# Designing a nanobody against a Hwanghaeella grinnelliae thioesterase

The target is a thioesterase from Hwanghaeella grinnelliae.

Target sequence: MKDMSQDTTLTDIDPALIAGCTLRVAPDWIDANGHMNVAYYVQAFDQATDYFLERINLGWSYLEKDNGSTFTADMNVSYINEVHLDAPLAFTTQLIGFDDKRVHYFHQMFHAEEGFLAATNECLSLHVDMSTRKVAPIPSAQVALLQEIQERQAHLPAPSRLGRVMKTKSK

Starting nanobody, numbered sequentially along the chain: EVQLVESGGGQVETGGSLRLSCQASGSTYRIIYMAWFRQRPGKEREFVATIQIEDGATTYGSSVKGRFTISRDNAKSTVYLQMNSLKPEDTAVYYCYAQLIIGDSWGQGTQVTVSS

Here is the predicted structure of the unmutated complex.
């Protein structure tokens, strides 16, 4: 069992994918026909984003302690399969890249029991110093955590749905 | 929760070939990818090869690229590592790894020994 009080390192073993964010589809997320509404897919992914950011000390604990935050600069969502009330969802996150101010990451949403991919969410976040409310360099401690994730995930191929462009016609 | 069983290890001469297998069983959750890692004598565990289960995308460690090939048989829940042009430096315990949508697992390892 991992000692949550002691460190922010993602795993004690080498190739851990960022997995472990789970939730169940809530009643207020369901439209009249029993399907999760498209807006609530985004809300569910936001929970995966909070989970990921907390693991790299760019989440709510960081805001409270050091007055730093992240703003979403860009995102896309691909809706693949519908989910229903009380569906158990599980999320994975792959770090795609980062620079001195930005973090680029990719979430997958699975139905945890049936195993199908329900949706994907590609995100770009900017680090912000809340005292100035301006974009600022990511602190060195968080850069070290990002580097660790990057090394641990180096064996993963890029997600197949990364960087999709919406189209209406085949060429 | 998921059990991984490696097989195919053994002793082979330099320049030879071996094929490792890893069969997954008992998983409640879908496997996202499977991988091979190895631990050479006196060294830390190092990445060898990865395969995404759904689309077959692969990645290789630089020391094995061009000589080793990872492949899958999804119907048998099995991943293979074809090791060609083996060198004494490939002597290691080879470990199978699986990442699921929830959880992960390691195999017990299989010894590969490449003699001069």
């Amino acid at each position: 069992m991992k000692d949550m009080s002691q460190d922010t390192t993602l795993t004690d073993i080498d190739p851990a994918l960022i997995a472990g964010c789970t939730l169940r589809v809530a009643p207020d997320w369901i439209d009249a026909n029993g399907h999760m509404n498209v807006a609530y897919y985004v809300q569910a992914f936001d929970q995966a984003t909070d989970y990921f950011l907390e693991r790299i000390n760019l989440g709510w604990s960081y805001l409270e302690k050091d007055n730093g935050s992240t703003f979403t600069a860009d995102m896309n969502v691909s809706y693949i399969n519908e989910v229903h009330l009380d569906a158990p969802l599980a999320f994975t996150t792959q770090l795609i890249g980062f620079d001195d101010k930005r973090v680029h990451y990719f979430h997958q949403m699975f139905h945890a029991e049936e195993g199908f991919l329900a949706a994907t969410n590609e995100c770009l976040s900017l680090h912000v110093d809340m005292s100035t409310r301006k974009v600022a360099p990511i602190p060195s401690a968080q850069v070290a955590l990002l580097q660790e994730i990057q090394e641990r995930q180096a064996h993963l191929p890029a997600p197949s749905r990364l960087g999709r462009v919406m189209k209406t016609k085949s060429k | 929760e998921v059990q991984l069983v490696e097989s195919g290890g053994g002793q082979v001469e330099t320049g030879g070939s071996l094929r490792l297998s890893c069969q997954a069983s008992g998983s409640t959750y879908r496997i996202i990818y499977m991988a091979w890692f190895r631990q050479r004598p006196g060294k830390e565990r190092e990445f060898v090869a990865t395969i995404q289960i759904e689309d077959g995308a692969t990645t290789y460690g630089s020391s094995v690229k061009g000589r080793f090939t990872i492949s899958r048989d999804n119907a048998k829940s099995t991943v293979y590592l074809q090791m060609n042009s083996l060198k004494p430096e490939d002597t290691a315990v080879y470990y199978c790894y699986a990442q699921l949508i929830i959880g992960d697992s390691w195999g017990q390892g299989t010894q590969v020994t490449v003699s001069s």

Every structure and every effect on binding described here comes from computation, not from experiment.

## I101V+D104N

Both mutations fall in the binder's CDR3, where Ile101 rests against the target's Phe110 and Ala112, and Asp104 has no lasting contact. Is the prediction a gain, a loss or no change?

A large loss. The mutant cannot be placed reliably on the target, so the starting design remains the parent. Valine may be too short to cover Phe110, but the loss of charge at 104 could also matter.

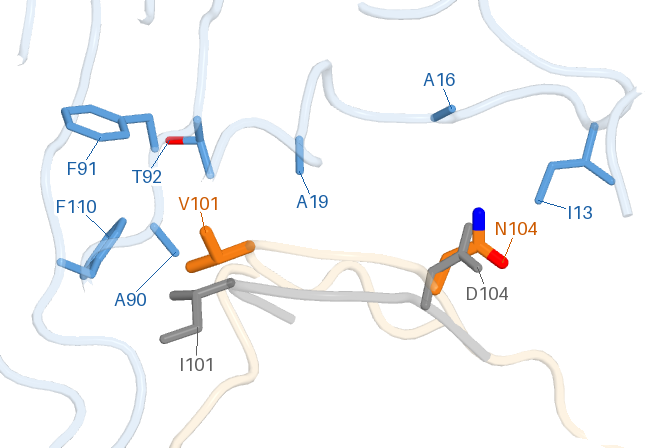
I101V+D104N near the target's Ala90, Phe110 and Ala16, with old side chains in gray, new ones in orange and target residues in blue. In every panel, a dashed line is a polar contact in that particular model; the description keeps to bonds found in a majority of the models.

## I32L+Y33L

In the binder's CDR1, Ile32 touches the target's Phe110. Tyr33 lies against Leu17, His155 and Leu156, and hydrogen-bonds to His155 and the backbone of Pro15. Which way does predicted affinity move when both become leucine?

Sharply downward. No trustworthy binding arrangement emerges, and the parent stays. Both positions remain hydrophobic, which suggests that shape or hydrogen bonding also counts, though this pair cannot show at which position.

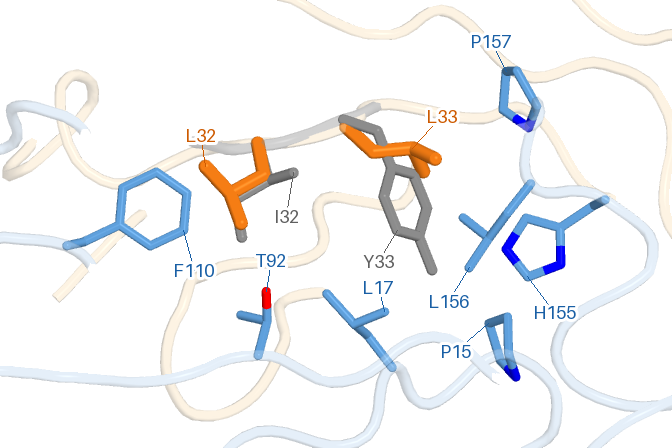
I32L+Y33L with the target's Pro15, Leu17, Phe110, His155 and Leu156.

## I101L

This mutant swaps the binder's Ile101, which sits on the target's Phe110 and Ala112, for its isomer. True or false: I101L boosts predicted affinity?

False; it falls steeply, and the mutation is dropped. The model finds no convincing way to dock the mutant. Leucine branches one carbon farther from the backbone, so this patch probably needs isoleucine's particular shape.

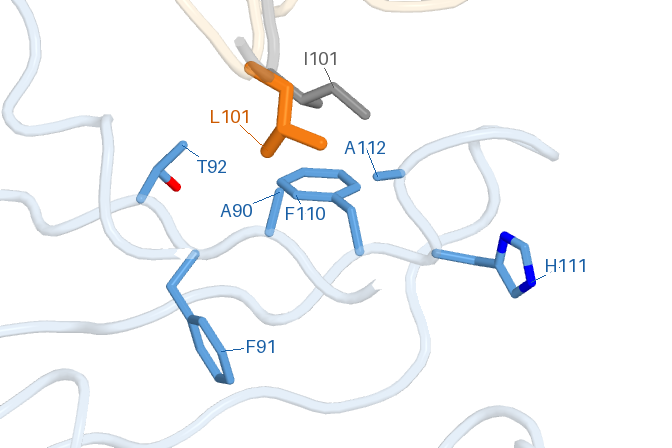
I101L beside the target's Ala90, Phe110 and Ala112.

## Y33L

Here only the binder's Tyr33 changes, the residue that links the target's Pro15 and Leu17 with His155 and Leu156. A colleague expects the mutant to bind more poorly than the parent. Does the prediction agree?

Yes, by a wide margin, so Tyr33 stays. The mutant's position on the target is uncertain. Leucine has neither a ring nor a hydroxyl and presumably cannot bridge the two target loops. This mutation alone could account for the result of I32L+Y33L.

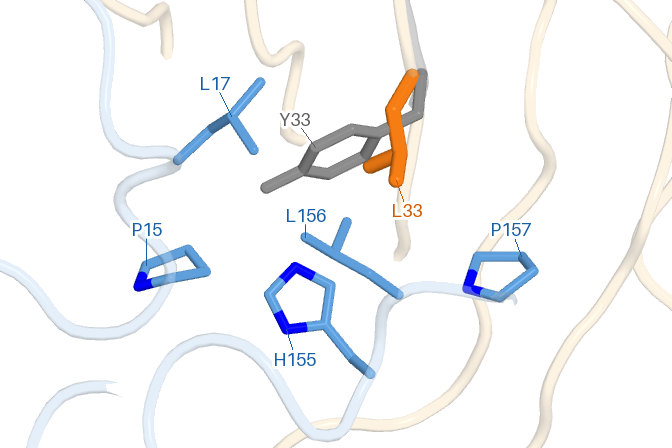
Y33L among the target's Pro15, Leu17, His155 and Leu156.

## Y29N

The binder's Tyr29, in CDR1, leans on the target's Ala112. Before Y29N goes on the order sheet, is it expected to hurt binding?

No, it is predicted to help greatly, and this mutant becomes the parent. Asn29 hydrogen-bonds to the backbone of the target's Glu113 and Glu114. The binder's Arg30 gains a bond to the Ala112 backbone, Asp55 gains one to Ser160, and Gln99 meets Pro15, while Tyr33 lets go of His155. A small amide probably suits this loop's exposed backbone better than a bulky ring does.

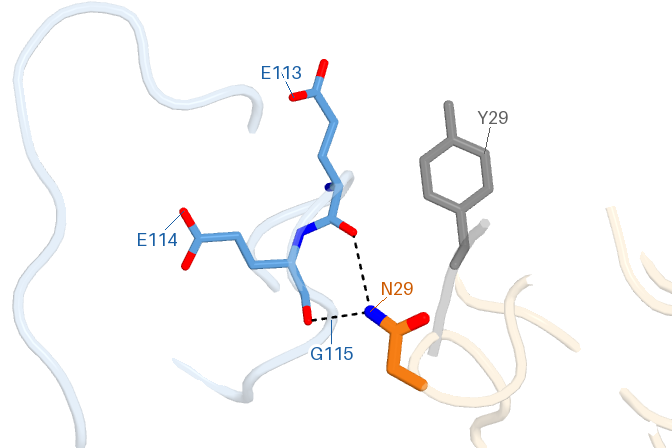
Y29N next to the target's Glu113, Glu114 and Gly115.

## Q52E+I101V

The binder's Gln52, in CDR2, lies on the target's Pro157, and Ile101 now touches Phe110 and Gly115. Can this pair be regarded as beneficial for predicted binding?

No, it is strongly detrimental and is discarded. The modelled complex is too uncertain to read. A charge against proline may be costly, and valine at 101 appears in a second unfavorable pair, but neither mutation is isolated.

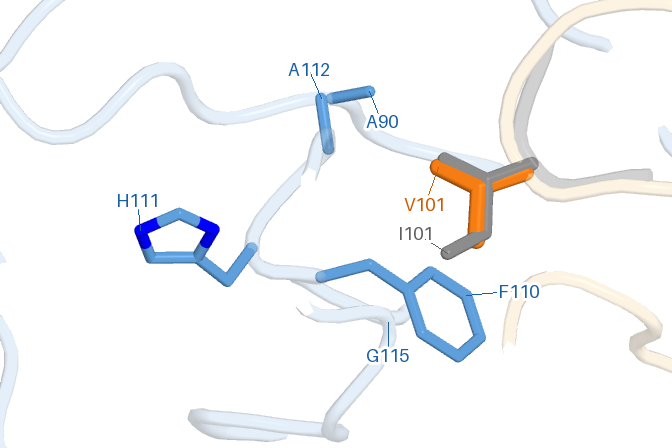
I101V, from Q52E+I101V, near the target's Phe110, Ala112 and Gly115.

## N29F

The binder's Asn29 hydrogen-bonds to the backbone of the target's Glu113 and Glu114. Does phenylalanine bring a computed gain, a loss or no change?

A heavy loss, so Asn29 is kept. The mutant has no dependable placement. Phenylalanine's side chain cannot make those bonds, and with both it and tyrosine trailing asparagine, this site appears to prefer a compact polar group.

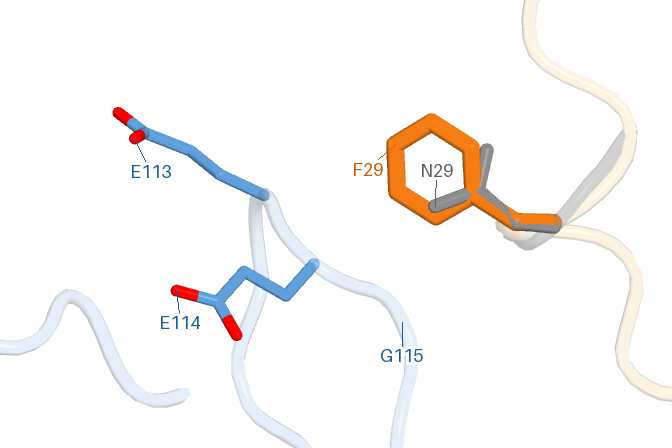
N29F facing the target's Glu113, Glu114 and Gly115.

## Y33K

In the current parent, the binder's Tyr33 bonds to the backbone of the target's Ala16 and nestles against Leu17 and Leu156. In which direction does lysine take the predicted affinity?

Far downward, and the parent is unchanged. No credible complex results. Lysine can donate hydrogen bonds, but a flexible, charged chain is probably a poor replacement for a flat ring between two leucines.

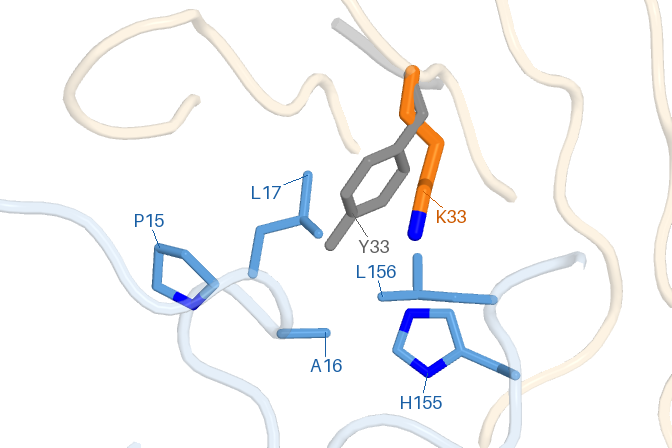
Y33K with the target's Ala16, Leu17 and Leu156.

## R30W+I102L

The binder's Arg30, in CDR1, bonds to the backbone of the target's Ala112 and Glu113 and lies along Glu113. Ile102, in CDR3, only grazes Thr22, Ala90 and Ala112. True or false: this pair raises modelled affinity?

False; it drops substantially, and neither mutation is kept. Trp30 retains the Glu113 contacts and Leu102 settles on Ala90, but the bond to Ala112 disappears, as does the one from the binder's Asp55 to Ser160. Losing a positive charge beside two target glutamates may contribute, although the two mutations cannot be separated.

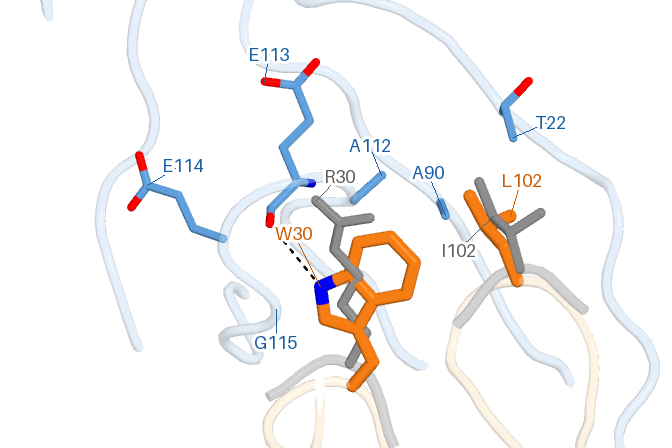
R30W+I102L near the target's Ala90, Ala112, Glu113 and Glu114.

## Y33W

Tryptophan now replaces the binder's Tyr33, with its bond to the target's Ala16 backbone and its contacts with Leu17 and Leu156. My colleague thinks this mutant binds less well than the parent. Do the calculations say so too?

Yes, they predict much weaker binding, and tyrosine is retained. Trp33 touches Ala16, His155 and Leu156, but loses the hydrogen bond and Leu17. The binder's Gln99 also loses its Ala16 bond, and both Gln99 and Asp104 part from Pro15. The larger ring seems to unsettle its neighbors. Taken with leucine and lysine, this suggests a need for tyrosine's combination of size and hydroxyl.

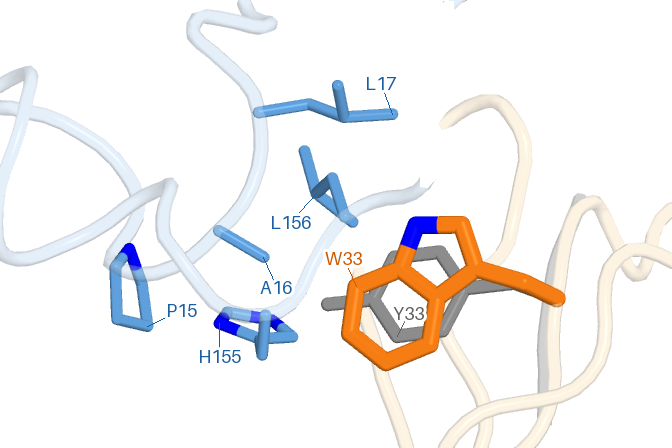
Y33W beside the target's Pro15, Ala16, Leu17, His155 and Leu156.

## A57Y

The binder's Ala57, in CDR2, sits against the target's Pro157. If we order A57Y, should we expect binding to suffer?

Yes, predicted binding suffers badly, so alanine stays. The model cannot settle on a placement for the mutant. Aromatic rings often stack well on proline, but there may be room here for little more than a methyl group.

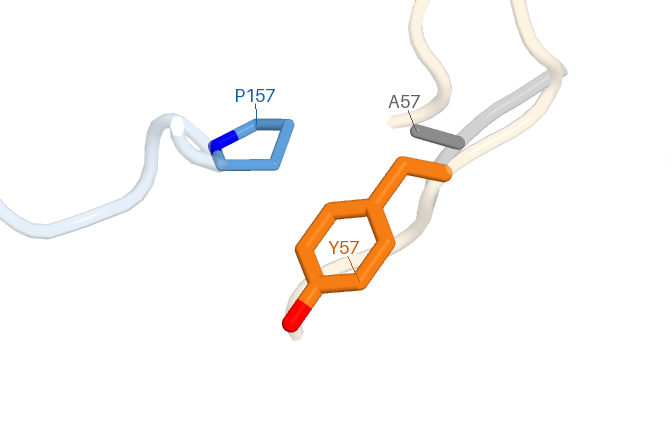
A57Y next to the target's Pro157.

## T28V+Q52M

The binder's Thr28, in CDR1, has no consistent partner on the target, while Gln52 rests on Pro157. Does the model regard these mutations as beneficial for engaging the target?

Yes, predicted binding improves, and both are carried into the new parent. Val28 still makes no regular contact, Met52 stays on Pro157, and the binder's framework Trp106 picks up the target's Leu10. Nonpolar methionine plausibly suits the proline ring better than an amide does, but an indirect effect of Val28 cannot be excluded.

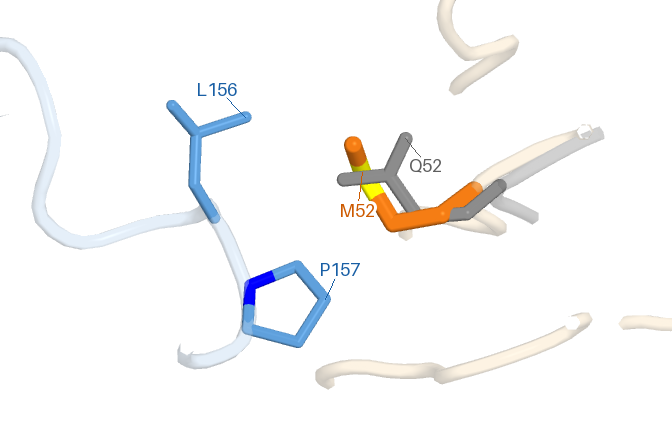
Q52M, from T28V+Q52M, with the target's Leu156 and Pro157.

## I101E+I102V

In CDR3, the binder's Ile101 covers the target's Phe110 and Gly115, and Ile102 just brushes Ala90 and Ala112. Gain, loss or no change in predicted binding?

A large loss, and the parent stands. The mutant has no well-defined place on the target. Pressing a carboxylate against Phe110 is a likely cause, given how sensitive position 101 is even to leucine, but Val102 may share the blame.

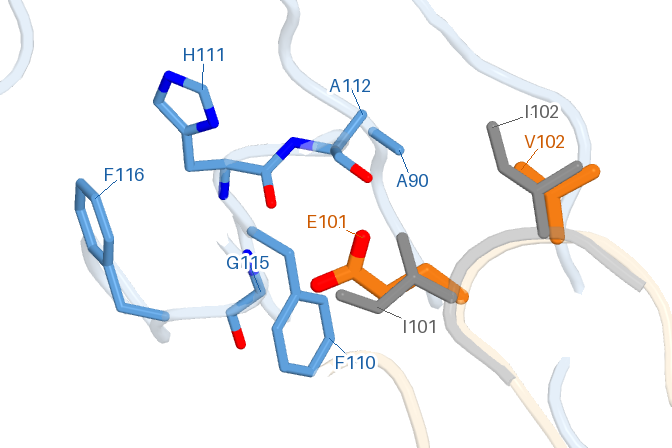
I101E+I102V near the target's Ala90, Phe110, Ala112 and Gly115.

## I32Q+D55S

The binder's Ile32 touches the target's Leu17 and Phe110. Asp55, in CDR2, lies against Ser160 and hydrogen-bonds to it. Where does computed affinity go with this pair?

A long way down, so both mutations are set aside. The predicted arrangement is unreliable. Glutamine brings a polar group to a hydrophobic patch, and serine may be too short to reach Ser160; either could explain the result.

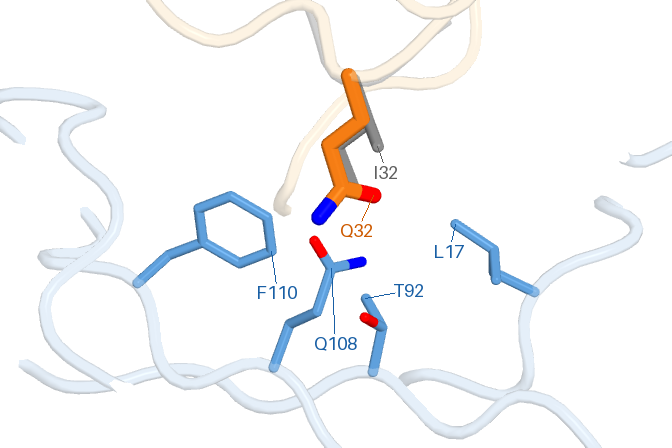
I32Q, from I32Q+D55S, with the target's Leu17, Thr92, Gln108 and Phe110.

## I32Y+Y33W

Two neighboring binder residues grow larger. Ile32 contacts the target's Leu17 and Phe110, while Tyr33 contacts Leu17 and Leu156 and bonds to His155 and the Ala16 backbone. True or false: the larger rings increase predicted affinity?

False; it decreases greatly, and the parent is kept. No plausible docking is established. Crowding is a reasonable guess, but Y33W is already unfavorable alone in an earlier parent, so this says little about Tyr32.

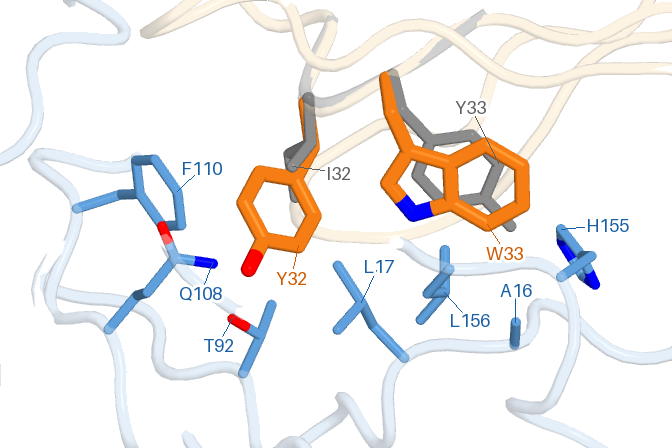
I32Y+Y33W among the target's Ala16, Leu17, Phe110, His155 and Leu156.

## Y97K

The binder's Tyr97, at the base of CDR3, makes only glancing contact with the target's Pro15. A colleague suspects that lysine here weakens binding. Is that the prediction?

Yes, and the predicted loss is large, so Tyr97 remains. Lys97 forms a salt bridge with the target's Asp14, and the binder's Tyr33 gains contact with His155, as does Thr59 with Leu156 and Pro157. However, Tyr33 and Gln99 both lose their bonds to the Ala16 backbone, and Gln99 leaves Pro15. The new ion pair apparently does not repay those losses.

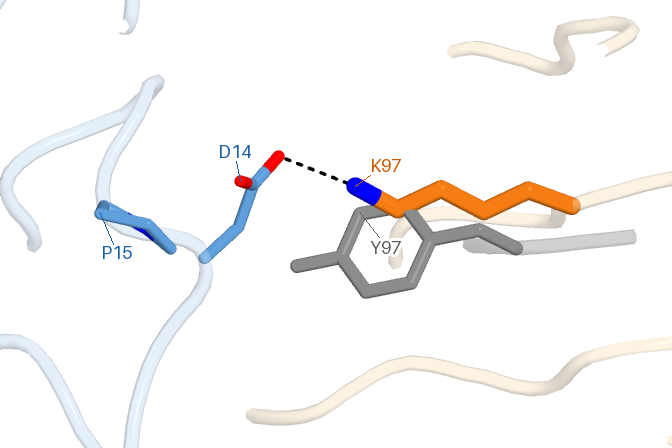
Y97K beside the target's Asp14 and Pro15.

## What the target wants from a binder

The best design carries T28V+Y29N+Q52M. It is predicted to bind far better than the starting nanobody, with a confidently modelled interface.

Final sequence: EVQLVESGGGQVETGGSLRLSCQASGSVNRIIYMAWFRQRPGKEREFVATIMIEDGATTYGSSVKGRFTISRDNAKSTVYLQMNSLKPEDTAVYYCYAQLIIGDSWGQGTQVTVSS

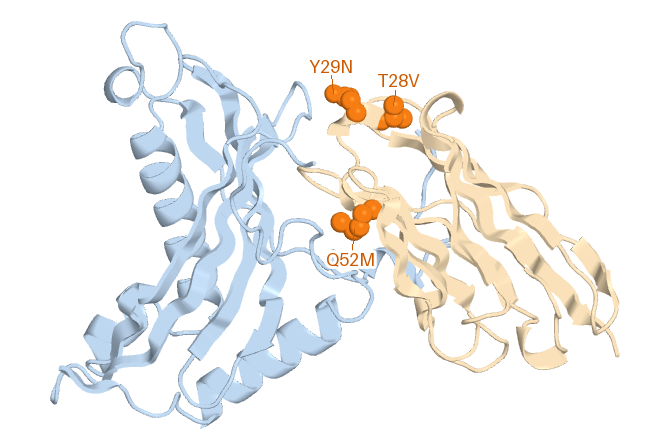
The final complex, with the target in pale blue, the binder in pale orange and the side chains that differ from the start as orange spheres.

At the target's loop from Ala112 to Gly115, the predictions favor hydrogen bonds to the backbone, supplied by a compact asparagine at binder position 29 and by Arg30. Around the target's Phe110 and Leu17, they favor hydrophobic side chains of the right shape: Ile101, which even leucine cannot replace, and Ile32, which is changed only in pairs.

Between the target's Ala16, Leu17, His155 and Leu156, they favor tyrosine at binder position 33, with Gln99 also bonding to the backbone of Ala16 and Leu17. At the target's Pro157, they favor a small Ala57 and probably a nonpolar Met52, whose gain comes together with Val28. Nearby in the final model, the binder's Asp55 bonds to Ser160 and Glu54 pairs with Arg161, while framework Trp106 covers the target's Leu10, Thr11 and Ile13.

The predictions argue against aromatic rings at binder positions 29 and 57, against leucine, lysine or tryptophan at 33, and against reshaping Ile101. They also disfavor gaining a salt bridge from position 97 at the expense of the bonds to the target's Ala16 backbone.